Client: The target is an N-acetyltransferase: MAARIAFDDHDAIAWAAARIGCRPESWQSPRAIALRRADNTLAAAVIFERFSECDCNIHVASDGSRHWMTRTFLVSVFAYPFIQLGLRRITGLVPASNFNALRLNQHLGFEIEGYCDHAMPEDDIVVMGMTRARCRFIHQKGERNGF

The starting minibinder is: NAVTYDPKVIIEEFHQFMLEYVGDFARLRKIVEEMVAEIKRIAEEISGLPPIERARAIRKLALFALIELLRLKHEEDAEEAAQ

This is the structural model for those sequences.
């Protein structure tokens, strides 16, 4: 079934917030890249928010599968902050009890940078980051900063 | 997003995560075993805490160990690249 990448997909923000379990109003100036099926339903949405000169936060929502994790989609997702906006890093905030998300982010190239005690009602938050220099999705094969 | 409070499950998941993280560096794999042994000892020392609090403490210890392993891994990668 063919899927398409929807850039600047404002309508995906509420869907993503519901799946993540947060209010979309908690995000500062959110922008979304979505993966939509042929019937226009959402398979995944990536939310970028809280933009600074060097950084933004990133949040990922999906339909529960990993089918959205194609190289084409991931290249588009990471090209936005690192190439289009020229940011130096992106930050993921992950509940400490969400082991699957921690491991998935490590596989994508995020690294654990910090720990925020009691940042959720019954959980903590792990701060994960990815620098532009370490992002493998925006460089050609065999080419990377610091190689 | 199922949450487990079983210390044995939490520690085993982080044990495997740590080993994946350090890869083939034999020195770092030994450090992982030492860290896991220490986390197990602390988990026993805090067995009197409510299950949620005990699980949080164990996850925090494991995540801080991962932060240290990240620093050590970068040092090993830098040394290997300089050879």
């Amino acid at each position: 079934m063919a899927a398409r990448i929807a850039f600047d997909d404002h309508d995906a923000i509420a869907w993503a917030a519901a799946r993540i379990g947060c209010r979309p109003e908690s995000w500062q100036s959110p922008r979304a890249i979505a993966l939509r099926r042929a019937d226009n339903t959402l398979a995944a949405a990536v939310i970028f928010e809280r933009f600074s000169e060097c950084d933004c936060n990133i949040h990922v929502a999906s339909d529960g599968s990993r089918h959205w994790m194609t190289r084409t989609f991931l290249v588009s997702v990471f090209a936005y902050p690192f190439i289009q906006l020229g940011l130096r890093r992106i930050t993921g905030l992950v509940p400490a009890s969400n082991f699957n998300a921690l491991r998935l982010n490590q596989h994508l190239g995020f690294e654990i940078e910090g720990y925020c005690d009691h940042a959720m009602p019954e959980d903590d938050i792990v701060v994960m980051g990815m620098t532009r220099a370490r992002c493998r999705f925006i460089h050609q094969k065999g080419e990377r900063n610091g190689f | 997003n199922a949450v487990t409070y079983d210390p044995k499950v939490i520690i085993e998941e982080f044990h495997q995560f740590m080993l994946e993280y350090v890869g083939d560096f034999a020195r770092l794999r030994k450090i992982v075993e030492e860290m896991v042994a220490e986390i197990k000892r602390i988990a026993e020392e805090i067995s009197g805490l409510p299950p949620i609090e005990r699980a949080r403490a164990i996850r925090k210890l494991a995540l801080f160990a991962l932060i240290e392993l990240l620093r050590l891994k970068h040092e090993e990668d830098a040394e290997e690249a300089a050879q």

Consultant: All structures and binding effects here are computed predictions, not measurements.

Client: The first mutant is E13V. In helix 1 of the binder, E13 rests against the target's F99. What happens?

Consultant: It ranks worse than the start, which remains the incumbent. No reliable binding pose emerges, so contacts cannot explain why. Valine branches close to the backbone and may suit this helix poorly.

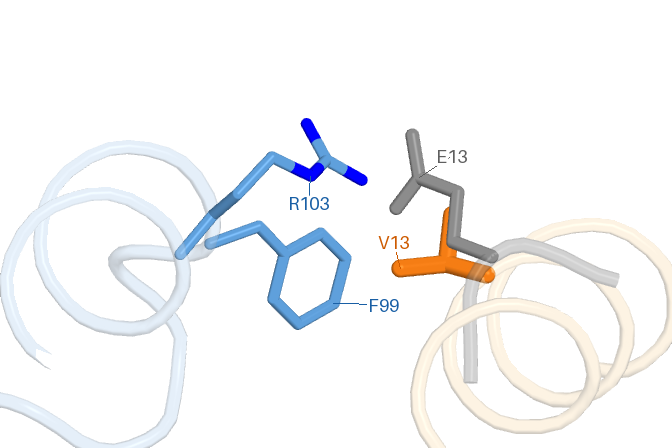
E13V near target F99 and R103, with the old side chain gray, the new one orange and target residues blue. Each close-up shows one of several predicted models, with close polar atoms joined by dashes; a bond that most other predictions lack is treated as absent in the text.

Client: What about K60R+L66R, in helix 3? K60 touches target Y115 and forms a salt bridge with D117, while L66 meets target I112.

Consultant: The pair is expected to hurt, and the binder cannot be placed with confidence. A charge beside the nonpolar I112 could be costly, but neither swap can be blamed individually.

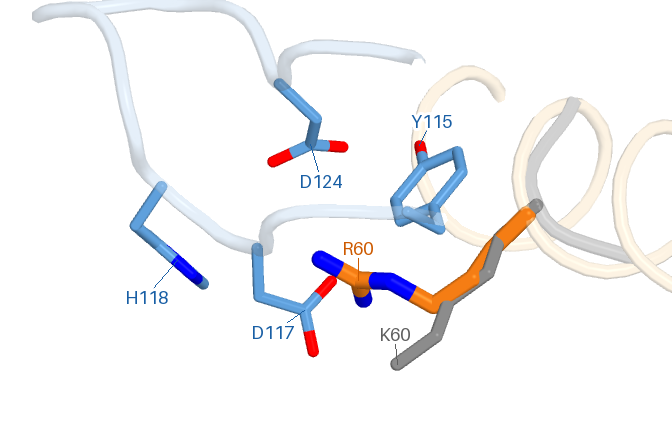
K60R, laid onto the earlier design's pose, with target Y115, D117, H118 and D124.

Client: K60M+I67V changes that lysine along with I67, which also lies against target I112.

Consultant: The predicted effect is negative, again without a dependable pose. Methionine cannot form the salt bridge to D117, and valine has less reach toward I112. Either loss might matter.

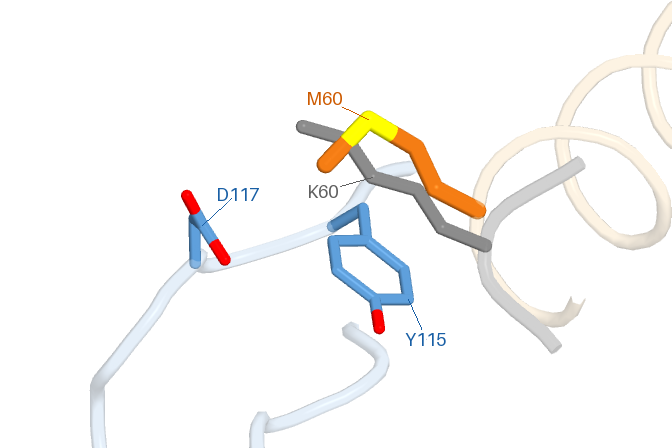
K60M beside target Y115 and D117.

Client: And R56H+K60Y? Along with K60, this replaces R56, which hydrogen-bonds to target H118 and pairs with target D124.

Consultant: That is predicted to be severely damaging. The pose is uncertain, but removing both positive side chains plausibly leaves the target's acidic D117 and D124 without partners.

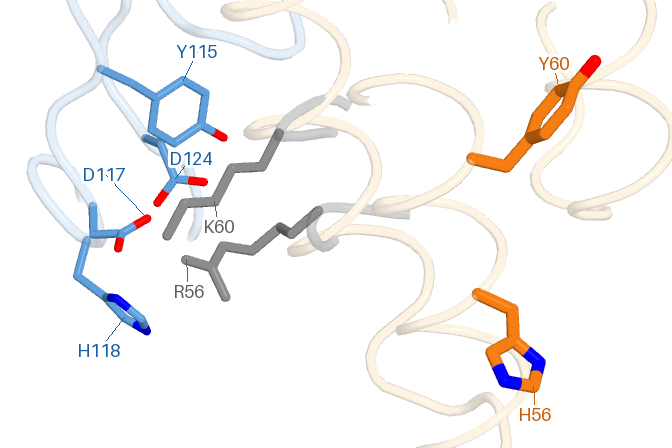
R56H+K60Y, laid onto the earlier design's pose, with target Y115, D117, H118 and D124.

Client: E13M returns to the glutamate next to target F99. How does it fare?

Consultant: It is predicted to be tolerated, ranking about level, so the start stays the incumbent. Methionine keeps the F99 contact. This suggests the negative charge is dispensable, and that valine's difficulty lies more in its shape.

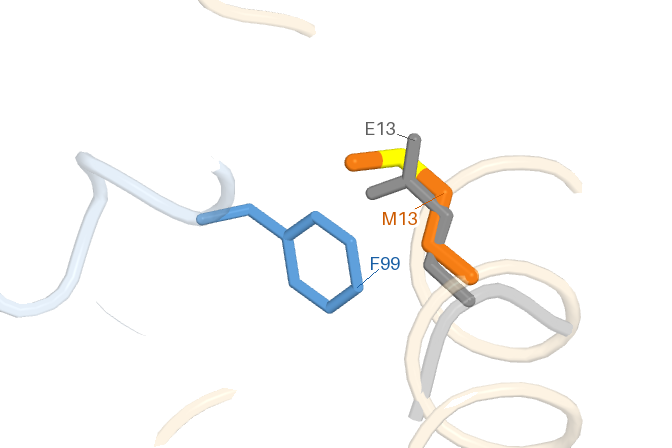
E13M beside target F99.

Client: What does I67L do to the position facing target I112?

Consultant: The ranking is essentially unchanged, and the swap is not kept. Leucine touches target I112 and E113. Elsewhere, binder R56 gains a salt bridge to D117, while binder H74 loses its hydrogen bond to target R134. These changes may offset each other.

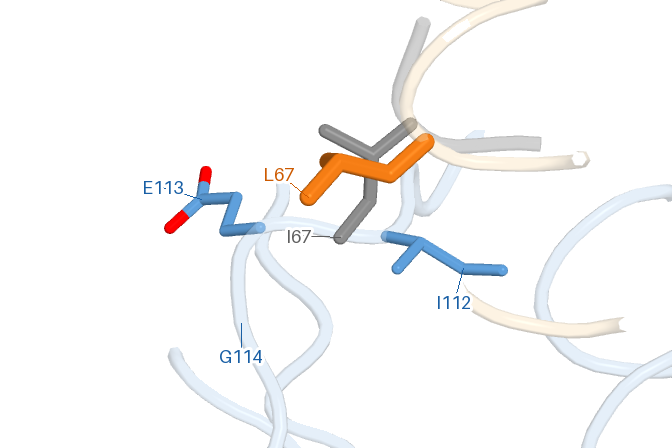
I67L with target I112, E113 and G114.

Client: Next is L63I. This helix 3 leucine sits against Y115 and V126 on the target's strands.

Consultant: The modelled interaction gets much stronger, making this mutant the incumbent. Isoleucine retains those neighbors and adds target I112, while binder F14 now reaches target L102. The H74 hydrogen bond to R134 is lost. Moving the side chain's branch probably improves its fit to this hydrophobic patch without adding bulk.

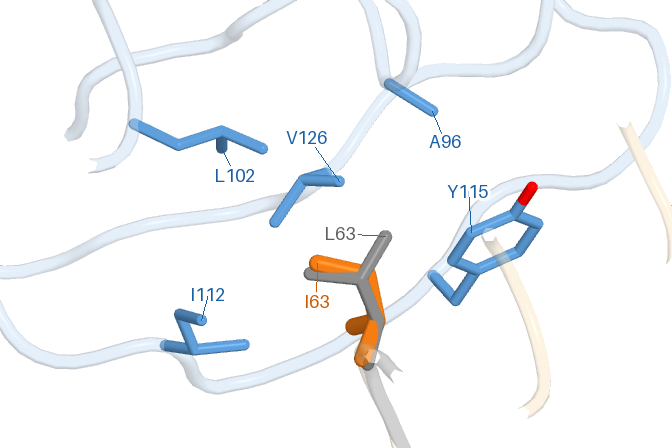
L63I among target A96, L102, I112, Y115 and V126.

Client: On that background, N1L alters the binder's first residue, which has no lasting contact with the target.

Consultant: The predicted effect is neutral, and the incumbent stands. Leucine finds no steady partner either, presumably because this end of the chain lies outside the interface.

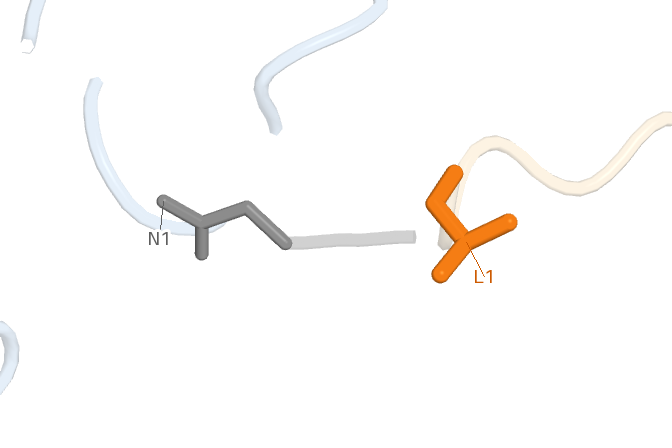
N1L, with the old binder laid onto the new pose and no target residue near enough to draw.

Client: How about F14V? That helix 1 ring contacts target F99 and L102.

Consultant: It ranks far worse. Valine still touches F99 but loses L102. Binder F17 also comes off F99, although binder R59 gains contact there. A large side chain seems necessary to span this part of the target helix.

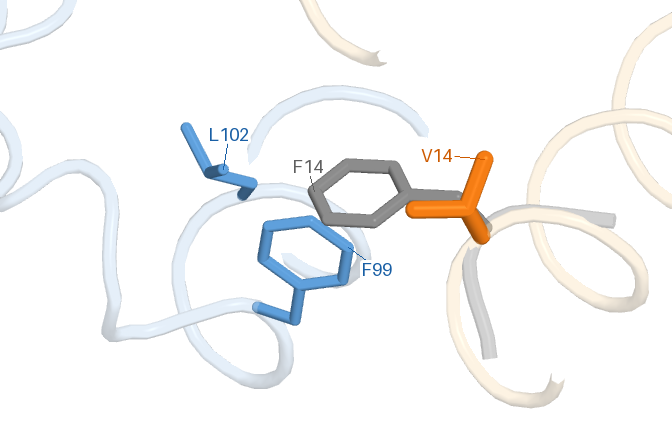
F14V with target F99 and L102.

Client: E13R+R59H replaces the glutamate by target F99 and the helix 3 arginine by target S97.

Consultant: Together they are predicted to be damaging. R13 keeps F99, and H59 touches target A96 as well as S97, so the contacts offer no clear explanation. Repulsion between R13 and target R103 is conceivable, but the two swaps cannot be separated.

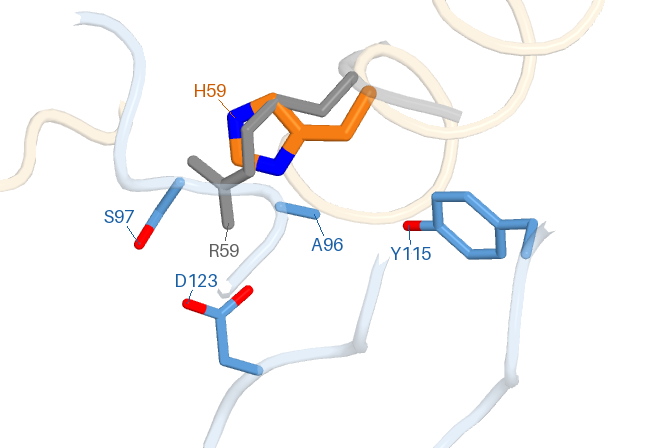
R59H with target A96, S97, Y115 and D123.

Client: What if that arginine beside S97 changes alone, as R59Y?

Consultant: The modelled interaction gets weaker, despite several new contacts. Tyrosine meets target A96, S97 and F99. Binder Y5 hydrogen-bonds to target E122, binder I10 reaches F99, and binder E13 pairs with target R103. However, binder F17 loses F99. That loss, or the missing positive charge, may outweigh the additions.

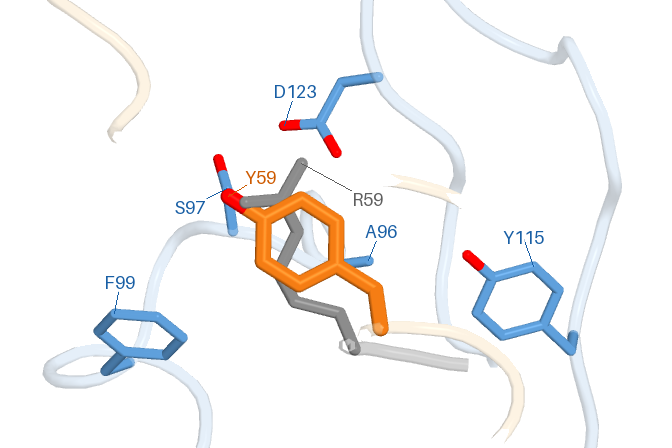
R59Y with target A96, S97, F99, Y115 and D123.

Client: Farther along helix 3, L70 leans on target E111. What comes of L70R?

Consultant: It is predicted to be highly advantageous and joins L63I in the incumbent. Arginine forms salt bridges with target E111 and E113. Binder Y21 gains a hydrogen bond to E111, and binder F17 adds contact with I112 and a backbone hydrogen bond to target Q106. A long, positive side chain likely complements this acidic stretch of strand as leucine cannot.

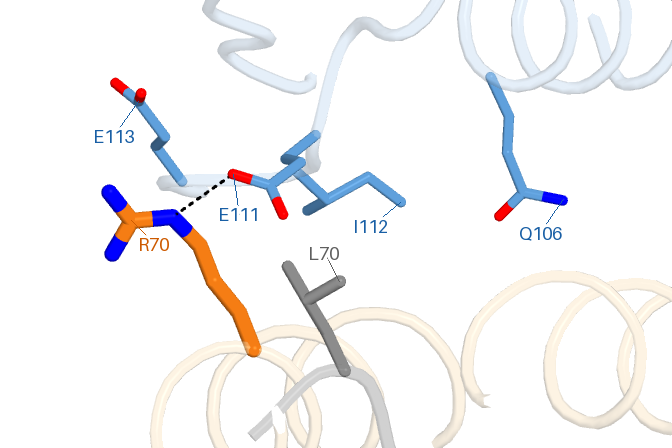
L70R with target Q106, E111, I112 and E113.

Client: Now take F14R+I67L. F14 contacts target F99 and L102, and I67 by now lies along target I112, E113 and G114.

Consultant: The predicted effect is strongly negative, with no trustworthy pose. Since I67L alone is tolerated on an earlier background, suspicion falls on placing arginine against hydrophobic residues, though this mutant does not isolate it.

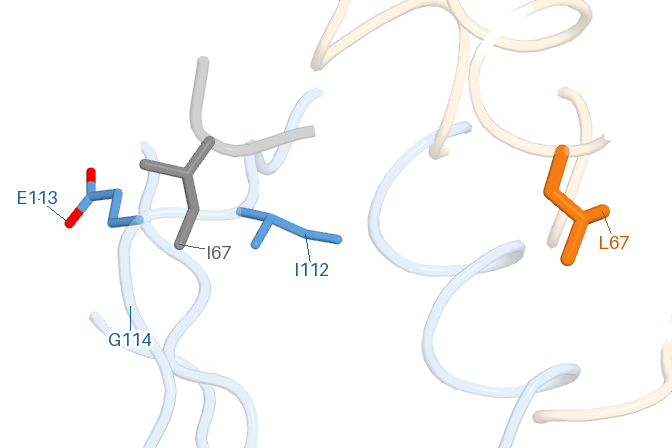
I67L, laid onto the earlier design's pose, with target I112, E113 and G114.

Client: Y21I changes the helix 1 tyrosine that touches target Q106 and hydrogen-bonds to E111.

Consultant: Expect that to hurt a great deal. Isoleucine keeps only Q106. Binder F17 loses its backbone hydrogen bond and its I112 contact, and binder I67 loses E113, though I63 picks up target A96. Tyrosine's length and hydroxyl probably help hold the surrounding contacts together.

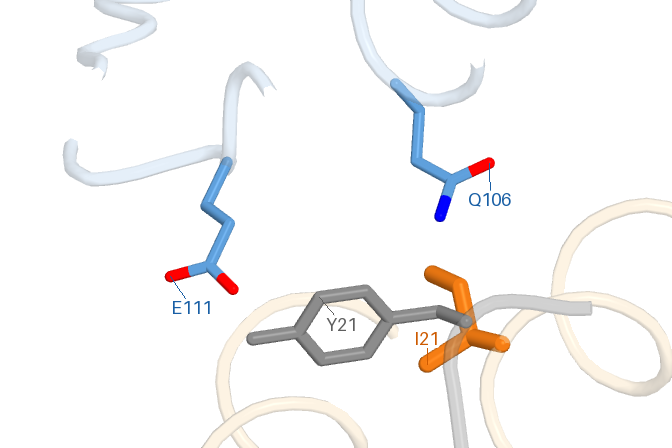
Y21I with target Q106 and E111.

Client: What about I63Q, where the incumbent's isoleucine nestles against target I112, Y115 and V126?

Consultant: This mutant ranks far below the incumbent. Glutamine hydrogen-bonds to the backbone of target A96 and keeps Y115 and V126, but gives up I112. The new bond apparently fails to repay the cost of putting a polar group in a hydrophobic patch.

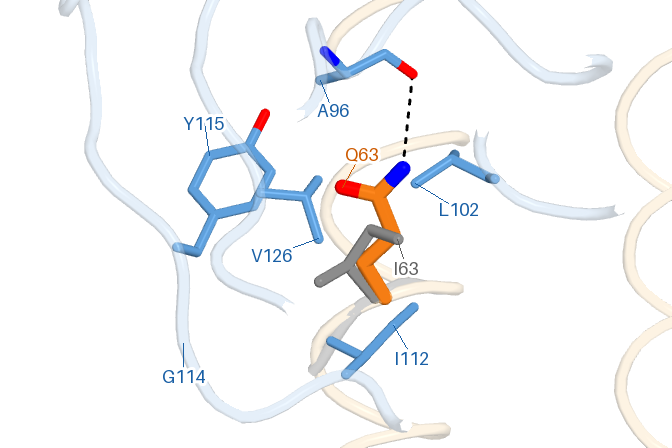
I63Q among target A96, L102, I112, G114, Y115 and V126.

Client: And I63R, starting from the same isoleucine contacts?

Consultant: The modelled interaction gets much weaker. Arginine preserves those contacts and adds hydrogen bonds to target Y115 and the A96 backbone. Stripping water from its charged end likely costs more than those bonds return.

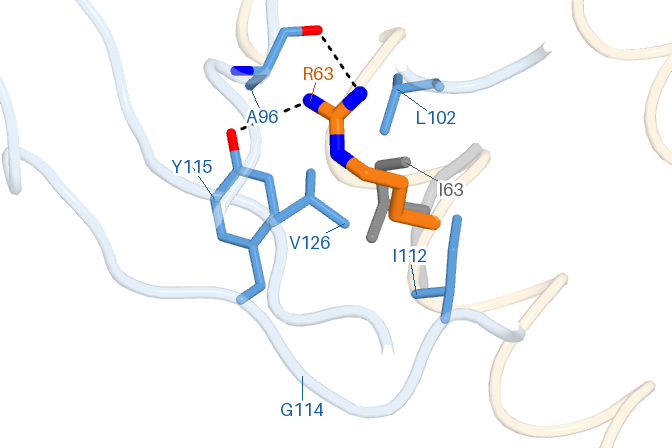
I63R among target A96, L102, I112, G114, Y115 and V126.

Client: F17M+D77E involves helices 1 and 3. F17 touches target F99, L102, R103, Q106 and I112, with a backbone hydrogen bond to Q106. D77 forms a salt bridge with target R134.

Consultant: The pair is expected to help, and both swaps enter the incumbent. M17 keeps all those interactions except the one with I112, E77 maintains the salt bridge, and binder I63 gains target A96. Flexible methionine may settle more easily, or the longer glutamate may reach R134 more comfortably, but neither earns the credit alone.

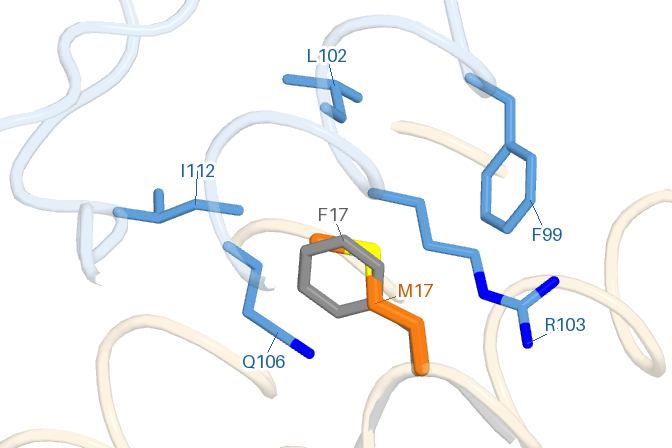
F17M with target F99, L102, R103, Q106 and I112.

Client: Which design is best overall?

Consultant: The one carrying F17M+L63I+L70R+D77E. It ranks far better than the start, and its interface is predicted with confidence. Its sequence is: NAVTYDPKVIIEEFHQMMLEYVGDFARLRKIVEEMVAEIKRIAEEISGLPPIERARAIRKLAIFALIELRRLKHEEEAEEAAQ

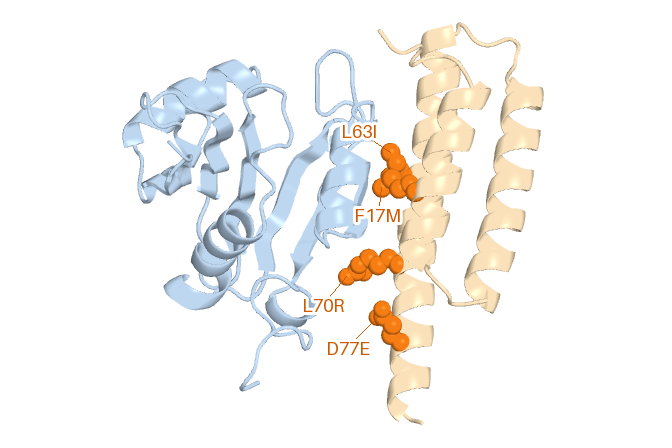
The whole final complex, with the target pale blue, the binder pale orange and side chains that differ from the start as orange spheres.

Client: So what does this target want from a binder?

Consultant: The predictions favor a closely fitted hydrophobic center with matching charges around it. At binder position 63, isoleucine suits target A96, I112, Y115 and V126 best among the residues tried, with binder F64, L66 and I67 making nonpolar contacts nearby. In helix 1, they favor the large F14 against target F99 and L102, and Y21 reaching target Q106 and E111. Position 17 accommodates phenylalanine or methionine, the latter assessed only alongside D77E.

Around that center, they favor arginine at 70, facing target E111 and E113. Positive residues at 56 and 60 appear worth keeping for target D117 and D124, although that evidence comes from paired swaps. Binder E20 and E77 supply negative partners for target R103 and R134, and binder H74 hydrogen-bonds to E111 and R134.

The predictions argue against polar or charged residues at 63, smaller side chains at 14 or 21, valine at 13 and tyrosine at 59. They also caution against pursuing extra contacts for their own sake, since those seem to help only when the side chain's shape and polarity suit the surface it meets.